# A nanobody on the strands of a Hyphomicrobiales toxin

The surface covered by this nanobody lay along the beta strands of a Hyphomicrobiales toxin and spread onto neighbouring loops and a helix. It mixed greasy side chains, charged groups and exposed backbone.

The target, possibly one domain of the toxin: MLVNITGDSLSLHGFEWDELKRSVNVQKHGIDFTDAIRVFEDDRAISVRTYSGSDSVRWVTVGLVDGRLVAVIHAQRNDRTRIISARAARNEEHKVYGPP

The starting nanobody: QVQLVESGGGLVQAGGSLRLSCAASGNIPRGYTVGWYRQTPGSQRELVATISSLELPDAGNTNYVDSVKGRFTISGDNAKNTVYLQMSSLKPEDTAVYYCNLEQLISKGGKEYNYWGQGTQVTVSS

Computed backbone of the complex, before any changes:
Amino acid sequence: MLVNITGDSLSLHGFEWDELKRSVNVQKHGIDFTDAIRVFEDDRAISVRTYSGSDSVRWVTVGLVDGRLVAVIHAQRNDRTRIISARAARNEEHKVYGPP
Amino acid sequence: QVQLVESGGGLVQAGGSLRLSCAASGNIPRGYTVGWYRQTPGSQRELVATISSLELPDAGNTNYVDSVKGRFTISGDNAKNTVYLQMSSLKPEDTAVYYCNLEQLISKGGKEYNYWGQGTQVTVSS
């Protein structure tokens, strides 16, 4: 079982996002959500469930996109994965992922 | 295998405090989230608080359900592989069995980590 007892699960059936947040993420982090979703193709990617303060379940997935380690924040929306933000990995995420 | 052992439960009067401990042993995965959950008879386990080895930029690495915010604090001691739940201003409705959970999802073909402790009873008398 990959999720806690609340019943939330990680699903990879499809992707969605807010187009304004996509544009802001490119401006702020230099990463397009259309590229960020390839993090889920990394067989070594690590996904960790976290929570937002308003009872929303979020996931942080750390993995390689085009040879660079990124952190993708996402949530599950029915049968789709909503991409919330994506950025270059920081020191703790590099430690979690481990050597390439 | 990871083993989780909870301790620190007991009987306490309303307004009192308890500190729960969740000690982990074995091959603990790198990235993980530890959660405290609680359950009353006839109900599903409900989330209480989480602490993650990964931070969200805007929210840090801990989270609480609304009913315990300001009263409960989750924290970790990496040297002891132990996560704590400090419970203060306890109310009768906090009476439950408290469970510790450690989870990590490794996508696509990797290991799945989802471990539970045995639970510790907390009883808050009025």

Numbering ran sequentially along each chain, without an antibody scheme. All structures here were modelled, so every effect on binding is a prediction, not a measurement. Each mutant was made from the best design so far, the reference, and compared with it. Edits always concerned the nanobody.

## 1. P57R and L105M

P57 in CDR2 had no steady partner. L105 in CDR3 rested on target L2, L10 and W59, its backbone hydrogen-bonded to target S47. The mutant came out behind in the prediction. It had no reliable pose, so the cause stayed open.

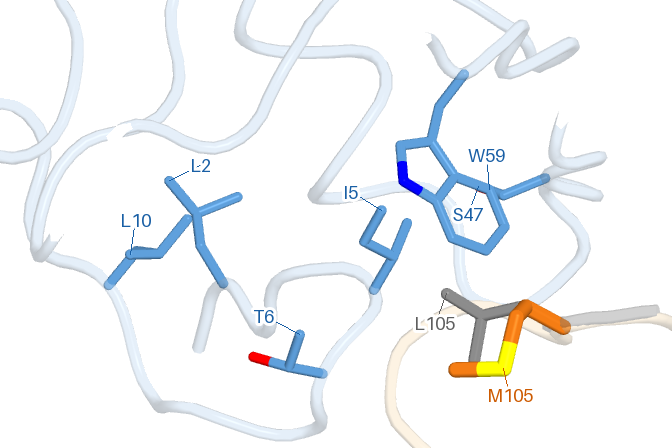
L105M near target L2, L10, S47 and W59, with the old side chain gray, the new one orange and target residues blue. Only one of the repeated predictions is pictured each time, with dashes for its possible hydrogen bonds; the text counts only contacts that most of the models share.

## 2. S107P

S107 in CDR3 only grazed target D42, A45 and S47. Proline outperformed it in silico, and this mutant became the reference. The ring settled against target F40, A45, I46 and S47, probably burying nonpolar surface while stiffening the loop.

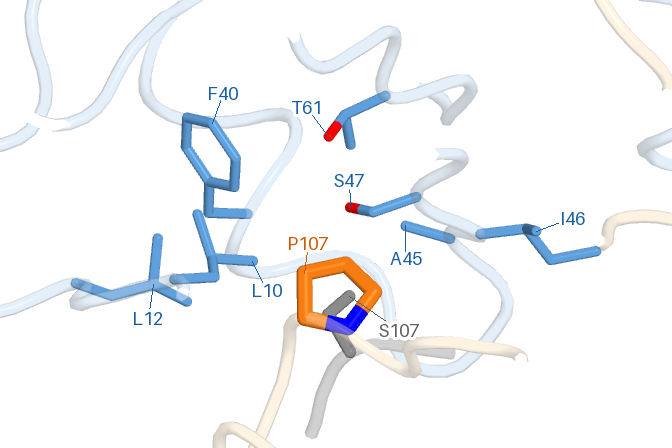
S107P beside target F40, A45, I46 and S47.

## 3. G31A

G31 in CDR1 brushed target I46, V48 and V96. Adding a methyl group left the mutant far behind in the prediction. Alanine leaned on V96 and nanobody R30 gained a hydrogen bond to that residue's backbone, but nanobody S52 lost its bond to target R49. Perhaps the loop needed glycine's small size or backbone freedom.

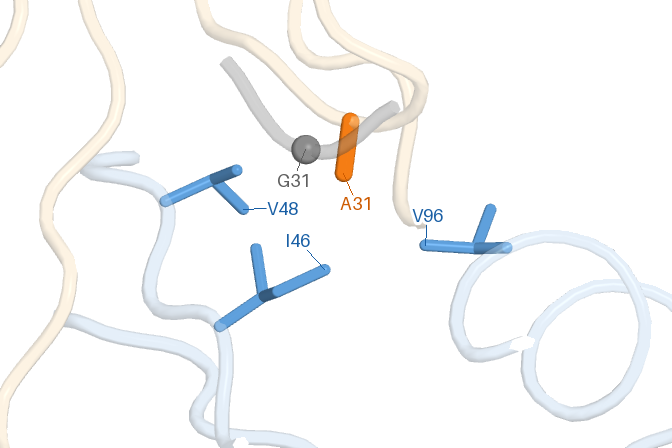
G31A among target I46, V48 and V96.

## 4. T50N, S52A and A59S

In CDR2, T50 lay against target Y51, S52 hydrogen-bonded to the backbone of target R49, and A59 skimmed target Y51 and S52. The mutant underperformed heavily in silico, with no dependable pose. Alanine could not supply serine's hydroxyl, but the three effects were inseparable.

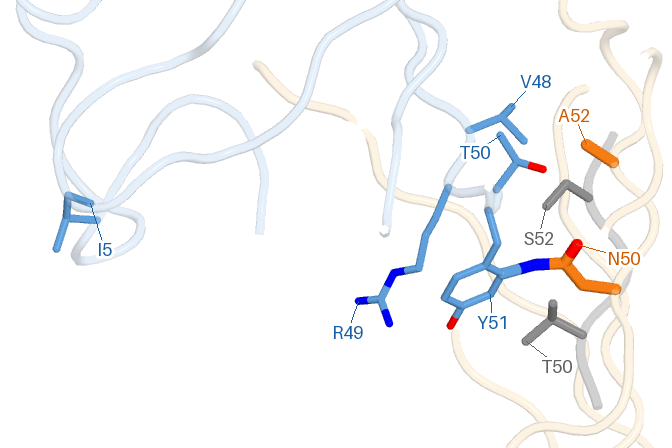
S52A and T50N near target V48, R49 and Y51.

## 5. G31R, T50S and S52A

Nanobody G31 sat lightly against target I46, V48 and V96, while T50 met target Y51 and S52 bonded to target R49. In the prediction, the mutant finished far behind. Its placement was uncertain; arginine may have crowded the glycine site, though the CDR2 edits could also have mattered.

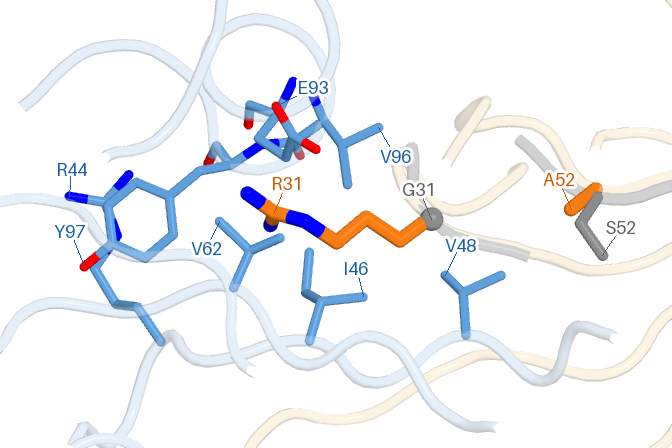
G31R and S52A, laid onto the earlier design's pose, near target I46, V48 and V96.

## 6. Y32I and L105E

Y32 in CDR1 hardly reached target V48, whereas L105 contacted target S47 and W59. This pair underperformed by a wide margin in silico and gave no trustworthy pose. Placing a charge where leucine had been tucked against tryptophan was one plausible cost.

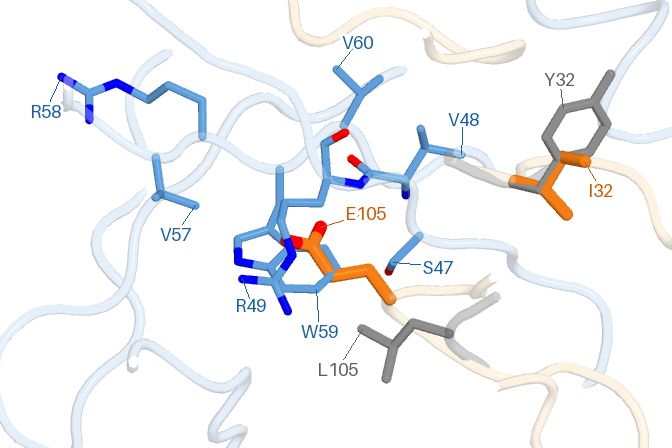
L105E and Y32I, laid onto the earlier design's pose, near target S47, V48 and W59.

## 7. S53G and L56V

Both edits shortened CDR2 side chains. S53 grazed target V48 and V96, and L56 nestled against target T50, S52, R58 and I73. The prediction put the mutant far behind, without a settled pose. Valine may have lacked leucine's reach, or glycine may have loosened the loop.

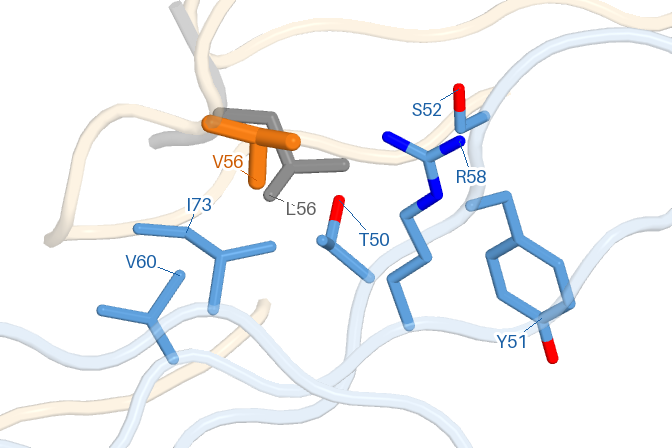
L56V near target T50, S52, R58 and I73.

## 8. Q104M and L105F

In CDR3, Q104 had no lasting contact, and L105 lay on target S47 and W59 with a backbone bond to S47. The mutant came out far ahead in the prediction and became the reference. M104 also lacked a steady partner. F105 kept leucine's contacts and added target R49, suggesting that a broad, flat ring suited this patch.

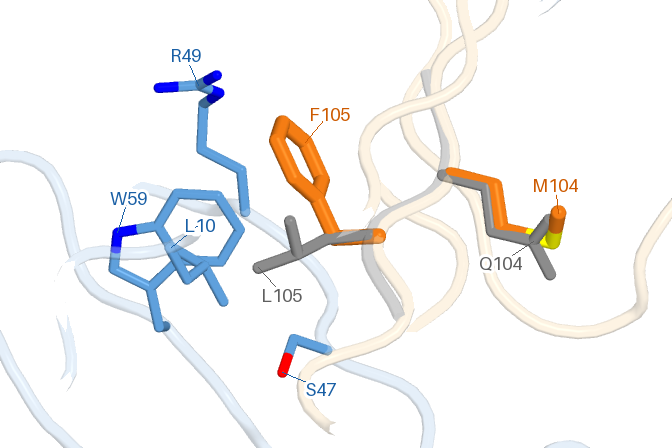
L105F and Q104M near target S47, R49 and W59.

## 9. T33N and S52L

T33 in CDR1 and S52 in CDR2 both hydrogen-bonded to the backbone of target R49, and S52 also touched target T50. Replacing them produced a mutant that greatly underperformed in silico. The pose changed, with N33 against R49, L52 against target V48 and both bonds gone. The small hydroxyl side chains had probably helped align the nanobody with the strand.

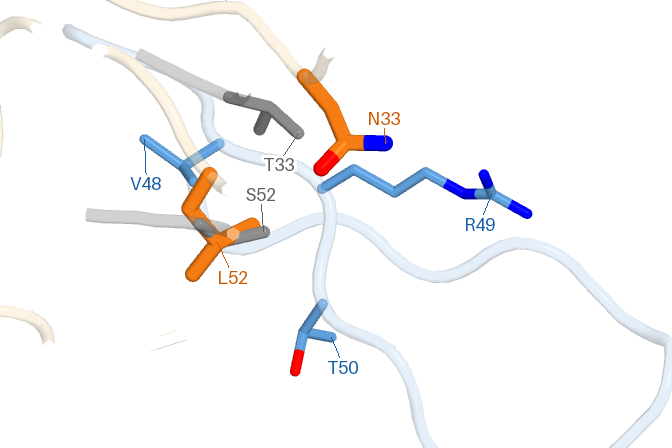
S52L and T33N beside target V48, R49 and T50.

## 10. F105L

This edit restored leucine while keeping M104. F105 had covered target S47, R49 and W59 and bonded to the S47 backbone. The mutant fell far behind in the prediction. Leucine still touched S47 and W59, but the R49 contact and backbone bond disappeared. This isolated phenylalanine's value and suggested that it drove the gain in mutant 8.

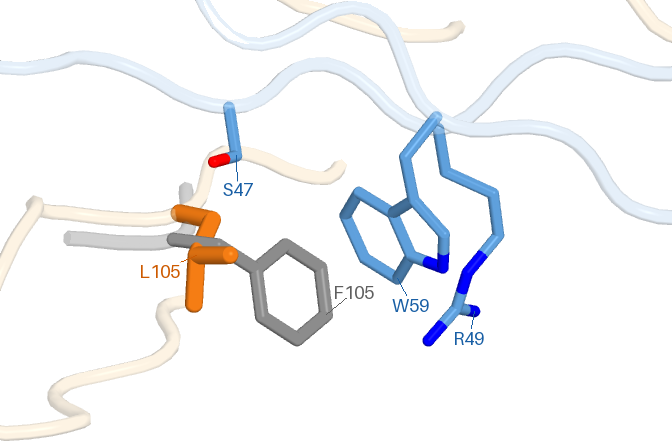
F105L against target S47, R49 and W59.

## 11. Y32F and E112D

Y32 only brushed target V48, and E112 in CDR3 sat near the like charge of target D8. In silico, the mutant underperformed. F32 grazed V48 as before, and D112 had no steady partner. An apparent repulsion had gone, so the contacts did not explain the loss.

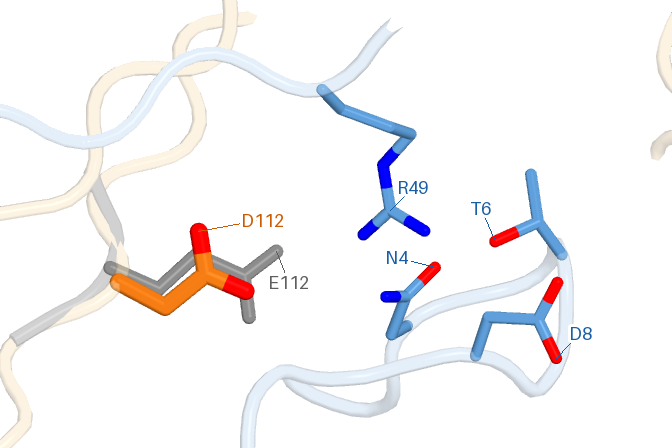
E112D near target N4, T6, D8 and R49.

## 12. E103D, K108R and G110L

In CDR3, E103 formed a salt bridge with target R49. K108 formed another with target D43 and bonded to the backbone of target E41, while G110 scarcely touched target D8. The mutant came out ahead in the prediction and became the reference.

Both bridges survived, though the E41 contacts did not. D103 added target W59, and L110 reached target F15 and F40. The pose shifted: nanobody R30 gained contacts with target R44 and I46, and nanobody S52 lost its bond to R49. Leucine covering two aromatic rings was a plausible benefit, but no edit was tested alone.

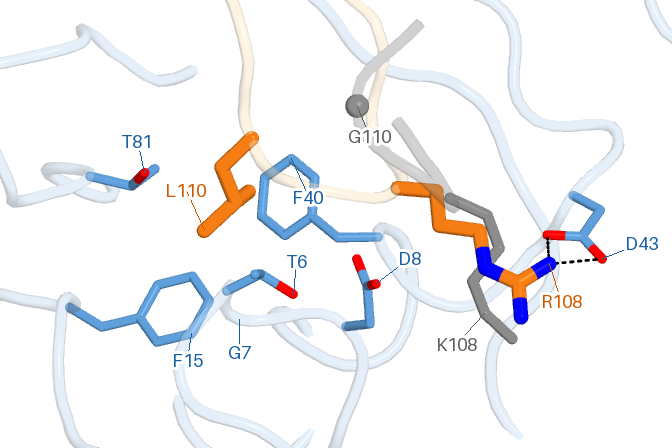
K108R and G110L near target F15, F40 and D43.

## 13. P57L and D103N

P57 now rested on target R87, R90 and E93, and D103 touched target W59 and paired with target R49. This mutant underperformed the reference in silico. L57 met target V48 instead, and N103 hydrogen-bonded to W59 but could not form the salt bridge. Nanobody D58 gained a bridge to R90, while R30 lost two backbone bonds. Losing either the charge or proline's rigidity could have contributed.

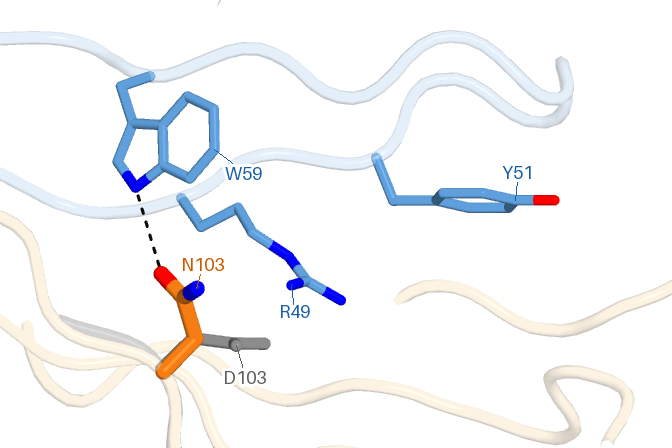
D103N beside target R49, Y51 and W59.

## 14. R30I and F105Y

R30 in CDR1 lay on target I46 and bonded to the backbones of target R44, V96 and Y97, despite R44's like charge. F105 sat among target F40, S47, W59, H74 and Q76. The prediction placed the mutant behind.

Y105 kept those neighbours and added a hydrogen bond to Q76, but I30 retained only I46. Nanobody Y32 also lost its backbone bond to S47. Arginine's missing bonds seemed the likelier cost, although tyrosine was never tested separately.

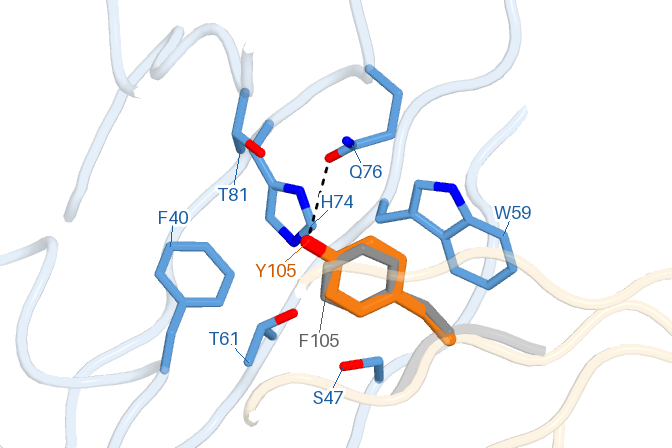
F105Y among target F40, S47, W59, H74 and Q76.

## 15. L56Y and P107W

L56 fitted against target V48, T50 and V60, and P107 against target F40, A45 and T61. With large aromatics at both positions, the mutant underperformed severely in silico. No convincing pose emerged; either ring may have been too bulky for its site.

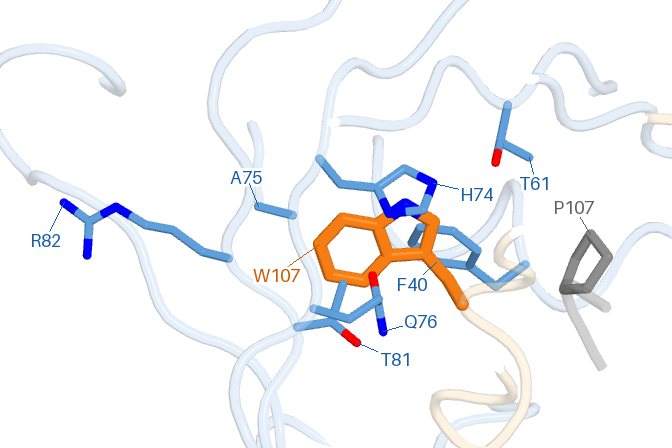
P107W, laid onto the earlier design's pose, near target F40, T61 and H74.

## 16. P57L, D103E and F105K

P57 touched target R87, R90 and E93, D103 paired with target R49, and F105 occupied the patch around target F40 and W59. The mutant ended far behind in the prediction. L57 kept only R90, while E103 preserved the salt bridge and bonded to target Y51. K105 lost target F40 and Q76, and nanobody Y32 lost its bond to target S47. A flexible, charged chain probably replaced the ring poorly, though the other edits clouded that reading.

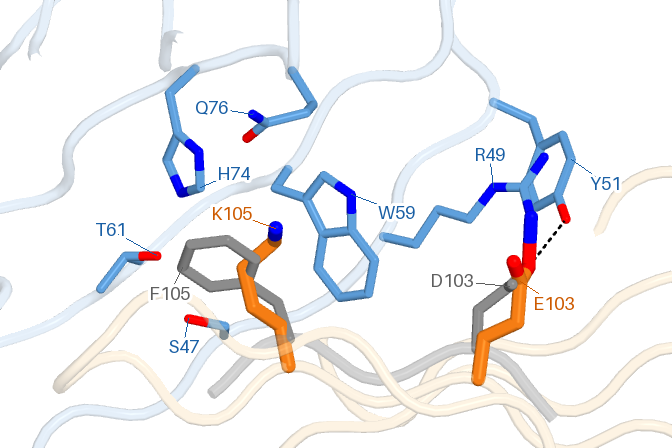
F105K and D103E near target S47, R49, Y51 and W59.

## 17. P107Q and E112I

P107 lay on target F40, A45 and T61. E112 now hydrogen-bonded to target W59 and touched target Q76. The mutant strongly underperformed in silico and could not be placed reliably. Glutamine lacked proline's rigid ring and isoleucine lacked glutamate's bonding group, so either might have mattered.

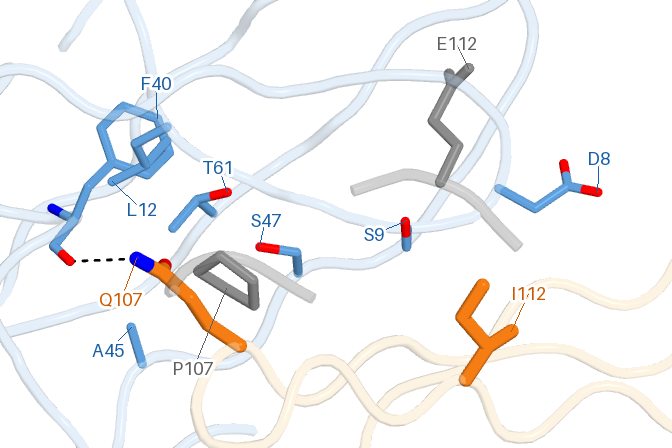
P107Q and E112I near target F40, A45, S47 and T61.

## 18. D103F, R108F and E112Y

D103 and R108 formed salt bridges with target R49 and D43, respectively, and E112 bonded to target W59. These aromatic replacements came out far behind in the prediction. In a shifted pose, F103 lay on target R49, V57 and W59, F108 on target E41 and D43, and Y112 on W59 and Q76. The rings apparently could not make up for the lost polar interactions, which included nanobody Y32's bond to target S47.

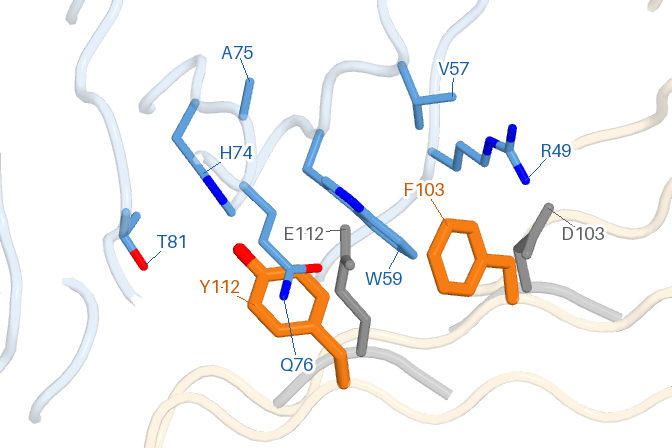
E112Y and D103F near target R49, V57, W59 and Q76.

## What the predictions favored

Mutant 12 was the best overall, carrying E103D, Q104M, L105F, S107P, K108R and G110L. It far outperformed the starting nanobody in silico, and its interface was modelled with confidence.

Its sequence: QVQLVESGGGLVQAGGSLRLSCAASGNIPRGYTVGWYRQTPGSQRELVATISSLELPDAGNTNYVDSVKGRFTISGDNAKNTVYLQMSSLKPEDTAVYYCNLDMFIPRGLKEYNYWGQGTQVTVSS

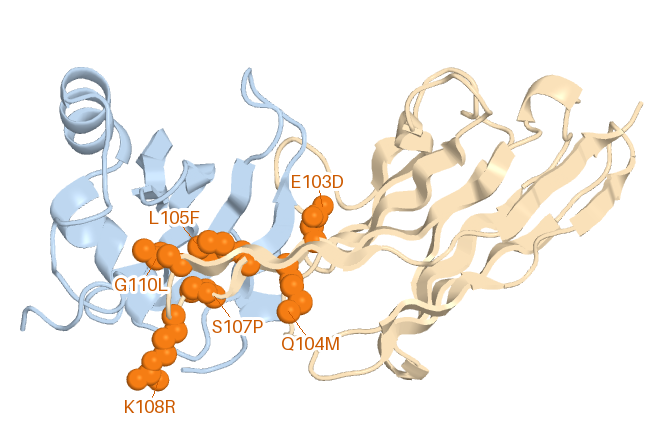
The final complex, with the target pale blue, the nanobody pale orange and side chains changed from the start as orange spheres.

The predictions favored a CDR3 that covered the target's aromatic patch: phenylalanine at 105 against F40 and W59, proline at 107 against F40 and A45, and leucine at 110 against F15 and F40. Single edits supported the first two. Around them, the preferred design placed an acid at 103 for target R49, a base at 108 for target D43, and glutamate at 112 for target W59.

In CDR1, the models favored glycine at 31, with R30, Y32 and T33 bonding to target backbone. In CDR2, they kept small T50 and S52 by the target strand, L54 and L56 on the greasy surface around target V48, and P57 by target R90 and E93.

The clearest edits to avoid were adding even a methyl at 31 and returning 105 to leucine. Evidence from combined edits also argued against charge at 105, great bulk at 56 or 107, and giving up the salt bridges or the hydrogen bonds to target backbone for nonpolar contact.